# Designing a minibinder for the Actinomycetes mini-circle protein

Target sequence: MSMDDAPTPAGTSAAVPSDGPAGSAPTVAAYLAVADEAFDGIEAVLALLDDDSVNRTPLPGTVNTVFALMTHVHGMACYWGGSLIAGERNPRDRASEFRSRGTVAEARDLLDDLRTRLPGWVDIACTEGVRDPHAAGTSRSDAADVTAEWALQHLFHEIAQHSGHMEICRDLVLAD

Starting binder: MPKYTPEGQRDLASIGLTDEQADEFREQLVAYFGGEADDEFDPDDPDDVARAEAMAALSDDEVRAIARRLDAAR

Structure prediction before any mutation:
Amino acid sequence: MSMDDAPTPAGTSAAVPSDGPAGSAPTVAAYLAVADEAFDGIEAVLALLDDDSVNRTPLPGTVNTVFALMTHVHGMACYWGGSLIAGERNPRDRASEFRSRGTVAEARDLLDDLRTRLPGWVDIACTEGVRDPHAAGTSRSDAADVTAEWALQHLFHEIAQHSGHMEICRDLVLAD
Amino acid sequence: MPKYTPEGQRDLASIGLTDEQADEFREQLVAYFGGEADDEFDPDDPDDVARAEAMAALSDDEVRAIARRLDAAR
């Protein structure tokens, strides 16, 4: 054992997950597995709700319902993954997402749409980068300046955060 | 947390959070239900601001009631 096997130098920010010839194949699989865990969490939330409770405000006042959050997650992901990364035309009215109401079946359709489209977005991000840095659809002023890796990380962060948010909303609604 | 008898244990469960815990929980409500932890939070959108302000304005009693609902759901 070498006495010089010191910890990774401070200048190394993070280990690269894969450097193989396909470069991005193990990274793509990891992104999709993490996303699938968050999507499964959302599905588990929806499985316990009905067309009334999916639209029920979890707390008094102006707070979002599970349906509104699902619509927001869908709109947000269609912007970062679809419009920015993939260059798609995804018209977005962010404010209307938070006012949306619908059925559990409609919420599940939004979730299934993301499951279907996300692999293509991740592939573009990992092999090409950002196709349309000037895509409209976010309140953030820095969207034109982000890397594809940052946009993917942001997208996954938002999906995971709102998945957990929906779990708490479900718990509050069902304990009412 | 005070050490307690079975009667005290029931009383603590019915009372909920200490004042410090209620303050910490209110901050979490503002972050997650008020939207301030959402990277797409828009401080120029009055609806976003209103959601955050509604959570920040919750009284200690309201915060404790929410905590009890979550505990009962688990």

All structures and binding effects here are computed predictions, and none has been tested by experiment.

## Leu29 to Tyr, Asp39 to Glu

How do these mutations affect the starting binder's binding strength?

Prediction: It decreases. Leu29, in helix 2, originally grazes target Leu59, while loop residue Asp39 hydrogen-bonds to target His154. Both replacements are larger, but the candidate cannot be placed reliably, so the cause is unclear. The starting binder remains the current lead.

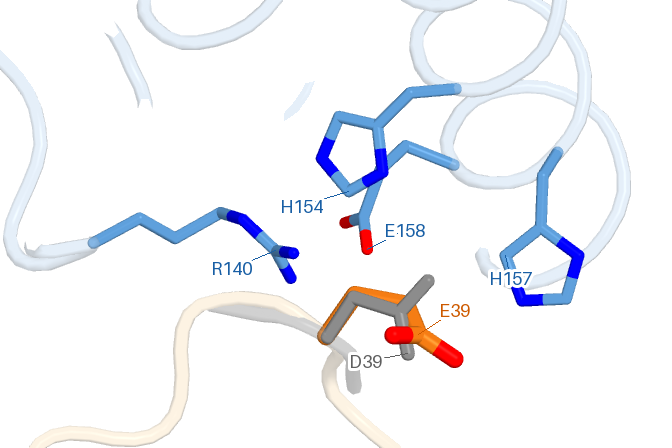
Asp39 to Glu near target His154 and Glu158, with the old side chain gray, the new one orange and target residues blue. In every panel, a dashed line is a polar contact in that particular model; the text goes by what most predictions agree on, which may be fewer bonds.

## Tyr32 to Trp, Ala37 to Val

Tighter, looser or the same binding?

Prediction: About the same. In helix 2, Tyr32 only brushes target Gln161 and His165, whereas the broader Trp rests against His165 and Ile168. Loop residue 37 loses its backbone hydrogen bond to target Gln161, perhaps offsetting that gain. Neither mutation is kept.

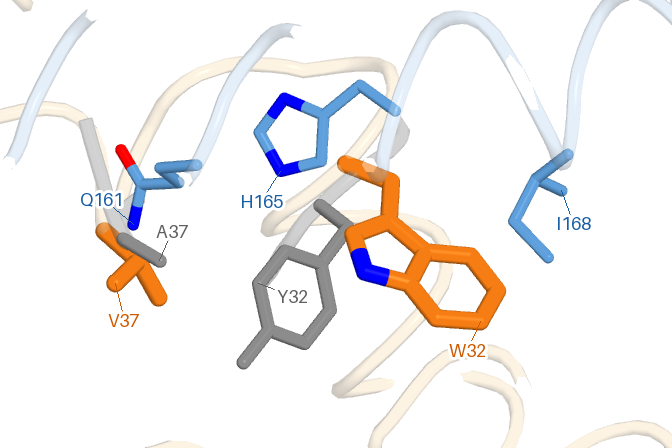
Tyr32 to Trp and Ala37 to Val beside target Gln161, His165 and Ile168.

## Tyr32 to Trp, Ala73 to Arg

Does this pair affect how the binder binds?

Prediction: It doesn't appear to. Trp32 again meets target His165 and Ile168. In helix 4, Arg73 extends alanine's contact with target Asp171 to Leu174 and Ala175, but nears the like-charged Arg170. The current lead stands.

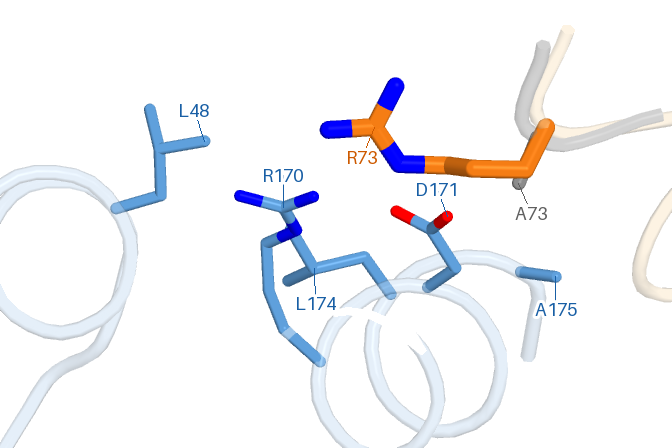
Ala73 to Arg near target Arg170, Asp171, Leu174 and Ala175.

## Asp42 to Phe, Leu70 to Asp

Would these mutations make the complex more or less stable?

Prediction: Much less stable. Loop residue Asp42 originally touches target Ser139, and Leu70, in helix 4, lies against target Ile168 and Leu172. No dependable binding position emerges. A charge on that hydrophobic patch is plausibly costly, though Phe42 may contribute. Both are dropped.

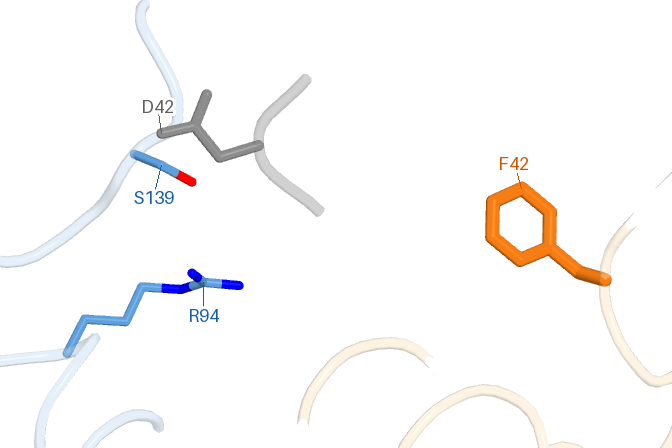
Asp42 to Phe, overlaid on the earlier pose, near target Arg94 and Ser139.

## Gln9 to Leu, Tyr32 to Trp

Does this pair leave binding unchanged?

Prediction: No, binding goes up. Gln9, in helix 1, has no lasting target contact, but Leu9 settles on target Ile168. Trp32 spreads across target Gln161, Gly164, His165 and Ile168. The binder's Pro6 also reaches target Gly164, and its Arg10 pairs with target Glu167.

Earlier Trp32 pairs were neutral, so Leu9 may help by drawing helix 1 onto this surface, possibly in cooperation with Trp32. This candidate becomes the current lead.

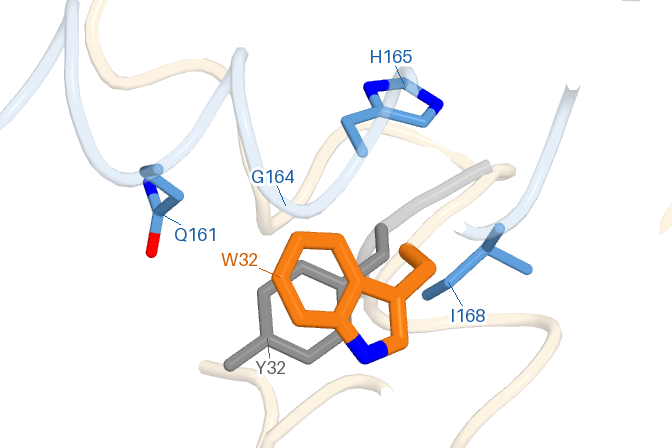
Tyr32 to Trp against target Gln161, Gly164, His165 and Ile168.

## Arg10 to His, Arg69 to Val

What is the impact on binding strength?

Prediction: It decreases sharply. His10 trades arginine's salt bridges to target Glu167 and Asp171 for a hydrogen bond to Asp171. In helix 4, Val69 still touches target Leu172 but loses arginine's hydrogen bonds to the backbone of Pro58 and Leu172. Either loss could matter, and neither mutation is kept.

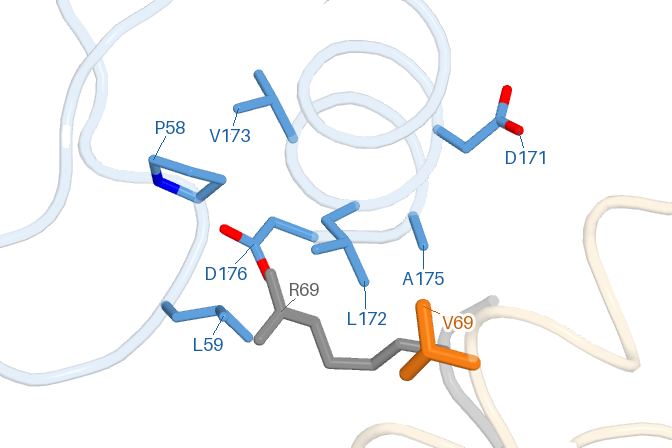
Arg69 to Val near target Pro58, Leu172 and Asp176.

## Ala31 to Phe, Ala37 to Val

What is the verdict: tighter, looser or the same?

Prediction: Tighter. Phe31, in helix 2, skims target Gln161, where alanine made no steady contact. Val37 loses the backbone hydrogen bond to Gln161 but packs against both it and target His162. Added nonpolar surface may help, though the credit cannot be divided and Val37 was earlier part of a neutral pair. Both enter the current lead.

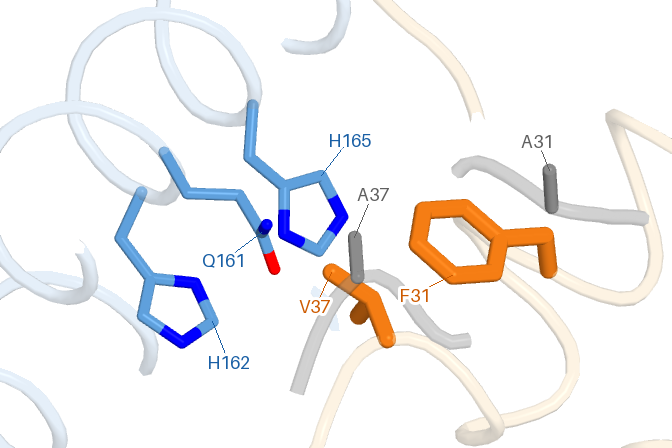
Ala31 to Phe and Ala37 to Val beside target Gln161, His162 and His165.

## Asp38 to Lys, Asp39 to Tyr

Do these loop mutations affect binding?

Prediction: They seem to: binding weakens. Asp38 forms a salt bridge with target Arg94, whereas Lys38 finds no stable partner. Tyr39 leans on target His154, giving up aspartate's hydrogen bond to it and salt bridge to target Arg140. These arginines probably favor an acidic loop. The current lead is retained.

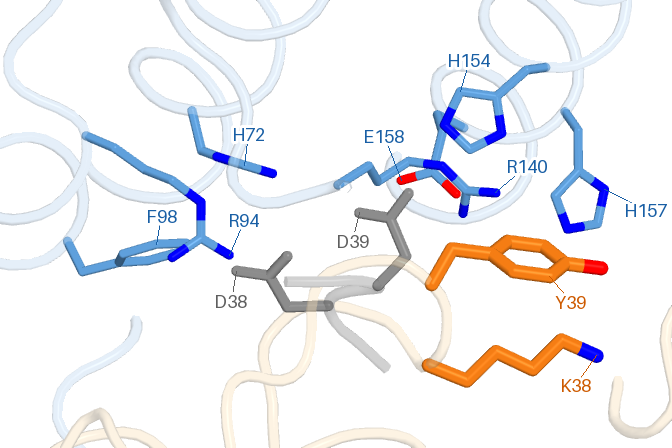
Asp38 to Lys and Asp39 to Tyr near target Arg94, Arg140 and His154.

## Arg10 to Asn, Phe31 to Met

Would the complex be more or less stable with this pair?

Prediction: Much less stable. Short, neutral Asn10 loses the salt bridges to target Glu167 and Asp171, while Met31 grazes target His165 instead of Gln161. The binder shifts, and its Pro6 and Leu9 leave target Ile168. Arg10 may anchor helix 1, although neither of its replacements was tested alone. The candidate is set aside.

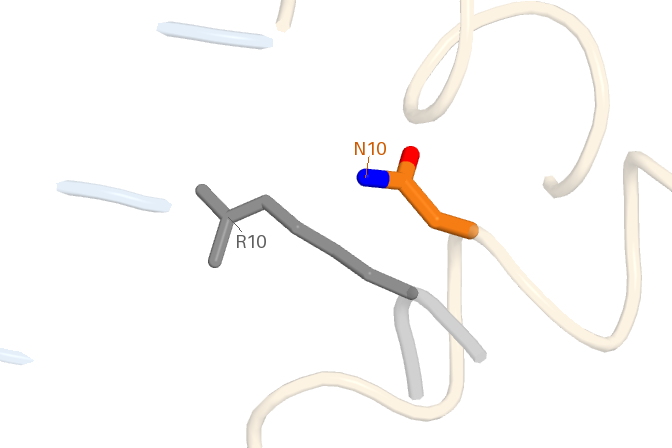
Arg10 to Asn, with the old binder overlaid on the new pose and no target residue close enough to draw.

## Pro6 to Leu, Phe41 to Trp

Is binding left unchanged?

Prediction: Yes, essentially. In helix 1, Leu6 covers target Gly164 and Ile168 as proline does. In the loop, Trp41 has only glancing contact with target Arg94, like phenylalanine. Neither is adopted.

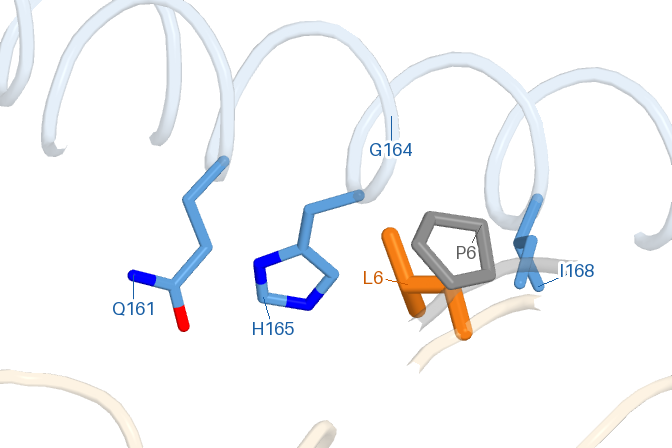
Pro6 to Leu beside target Gly164 and Ile168.

## Leu29 to Tyr, Glu40 to Ile

What happens to binding strength?

Prediction: It falls steeply. In the current lead, Leu29 just reaches target Leu59, and loop residue Glu40 forms salt bridges with target Arg92 and Arg94 and hydrogen bonds with Thr138 and Ser139. Isoleucine's side chain can make none of those bonds, but Tyr29 could also be responsible. The candidate's placement is uncertain, and it is dropped.

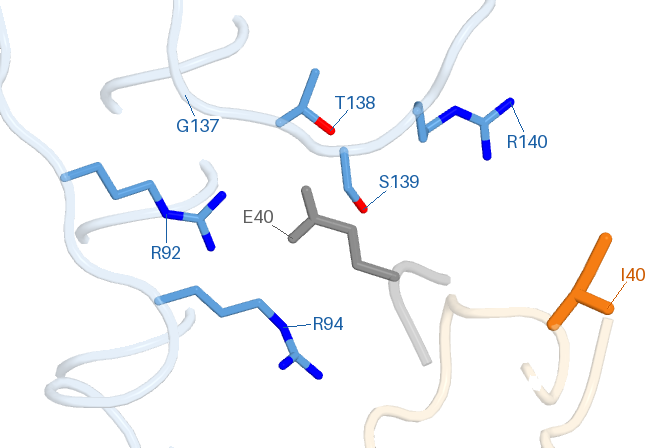
Glu40 to Ile, overlaid on the earlier pose, near target Arg92, Arg94, Thr138 and Ser139.

## Ala73 to Arg

Does this mutation give tighter, looser or the same binding?

Prediction: About the same. Arg73 keeps alanine's contact with target Asp171 and adds Leu174, but forms no salt bridge. This position near the binder's end seems tolerant. Ala73 stays.

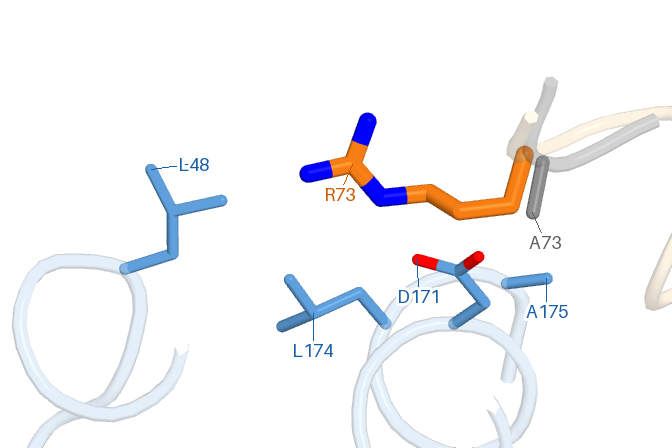
Ala73 to Arg near target Asp171 and Leu174.

## Phe33 to Tyr, Arg69 to Tyr

Do these tyrosines affect binding?

Prediction: They seem to: binding weakens greatly. Phe33, in helix 2, nestles among target Pro58, Leu59, Ile168, Cys169 and Leu172, where an added hydroxyl may fit poorly. Tyr69 removes the arginine that hydrogen-bonds to the target backbone. With no reliable model of the complex, both explanations are tentative. The current lead holds.

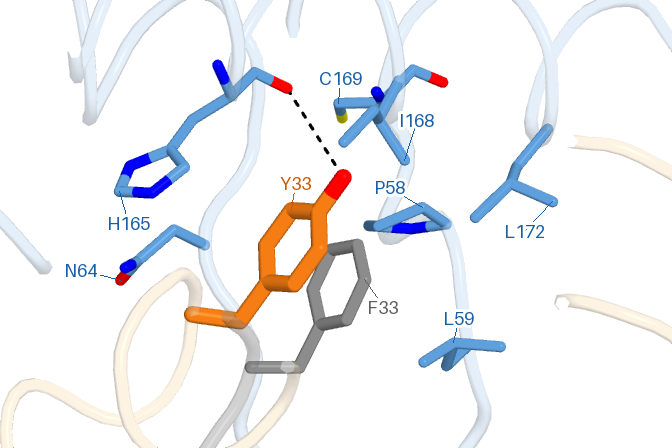
Phe33 to Tyr among target Pro58, Leu59, Ile168, Cys169 and Leu172.

## Trp32 to Glu, Leu70 to Ile

Would these changes make the complex more or less stable?

Prediction: Far less stable. Trp32 normally covers target Gln161, His165 and Ile168, and Leu70 touches target Leu172. The candidate finds no convincing position. Exchanging a broad ring for a charge is the more drastic change, but isoleucine's branching might also disturb helix 4. Neither is kept.

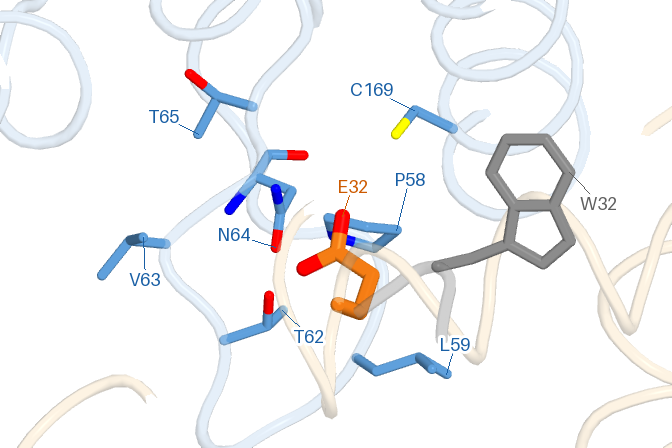
Trp32 to Glu, overlaid on the earlier pose, with target Pro58, Leu59, Asn64 and Cys169.

## Ile15 to Met

Does this mutation leave binding unchanged?

Prediction: No, binding goes up. Neither side chain at this helix 1 position steadily touches the target, so contacts do not explain the gain. Methionine might improve the binder's internal packing. It joins the current lead.

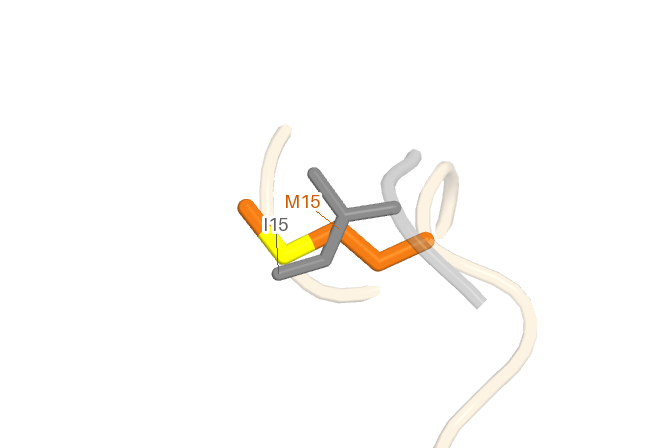
Ile15 to Met, with no target residue close enough to draw.

## Leu9 to Val, Glu40 to Leu

How does binding strength respond?

Prediction: It decreases. Val9 still contacts target Ile168. Leu40 abandons glutamate's bonds to target Arg92 and Thr138 and rests on Phe98, while the binder's Asp38 and Asp39 lose their salt bridges. A disrupted acidic loop is the likelier cause, though Val9 is not ruled out. Both are dropped.

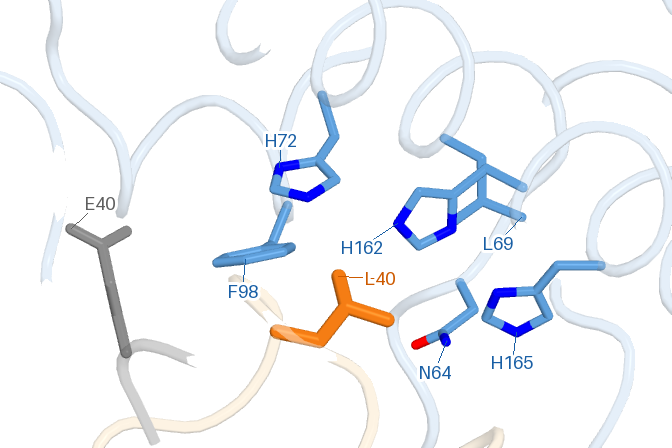
Glu40 to Leu near target His72 and Phe98, with the old binder overlaid on the new pose.

## Leu29 to Tyr

Tighter, looser or the same with this mutation alone?

Prediction: Much looser. Leu29 scarcely meets target Leu59, yet the tyrosine leaves no trustworthy binding arrangement. Its bulk may disturb the binder's own packing. It could also account for both earlier losses involving Tyr29, so those say little about Glu39 or Ile40. Leu29 stays.

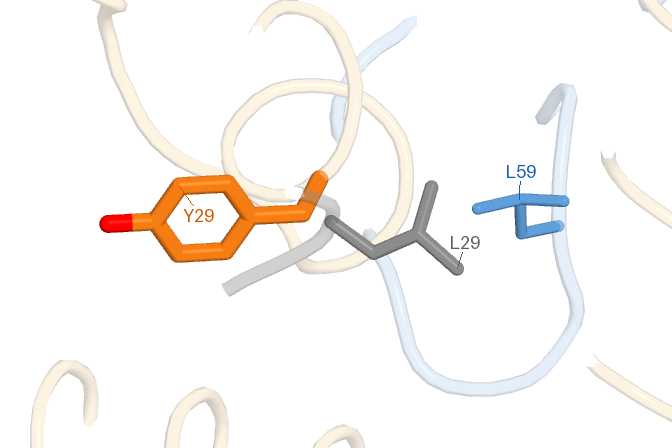
Leu29 to Tyr, overlaid on the earlier pose, beside target Leu59.

## What the target wants from a binder

The best design carries Leu9, Met15, Phe31, Trp32 and Val37. It is predicted to bind far better than the starting binder, with a confidently modeled interface.

Final binder: MPKYTPEGLRDLASMGLTDEQADEFREQLVFWFGGEVDDEFDPDDPDDVARAEAMAALSDDEVRAIARRLDAAR

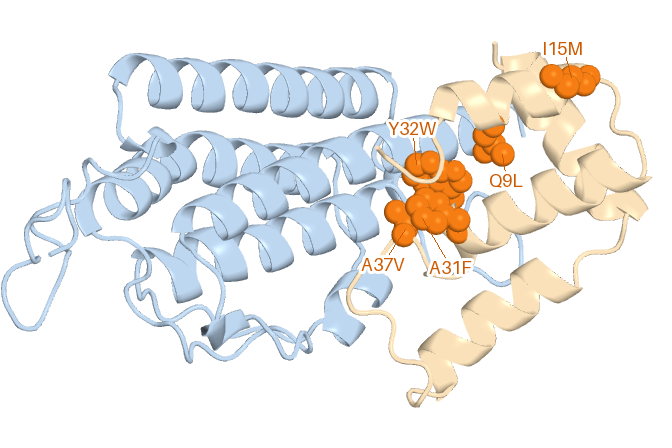
The final complex, with the target pale blue, the binder pale orange and side chains that differ from the start as orange spheres.

The predictions favor nonpolar cover for the target surface around Leu59, Ile168 and Leu172, supplied by the binder's Pro6, Leu9, Trp32, Phe33, Met55, Ile66 and Leu70. Nearby, they favor Val37 together with Phe31 at target Gln161.

Around that patch, they favor arginine at binder position 10 for target Glu167 and Asp171, and at 69 for the target backbone. Acidic side chains at binder positions 38 to 40 suit target Arg92, Arg94 and Arg140. Most of these preferences rest on paired mutations and remain inferences.

Away from the interface, Met15 is favored, while positions 6, 41 and 73 tolerate the larger side chains tried. The predictions argue against tyrosine at 29 and, less directly, against charge at 32 or 70, a hydroxyl at 33, and removing either anchoring arginine or the loop's acidic groups.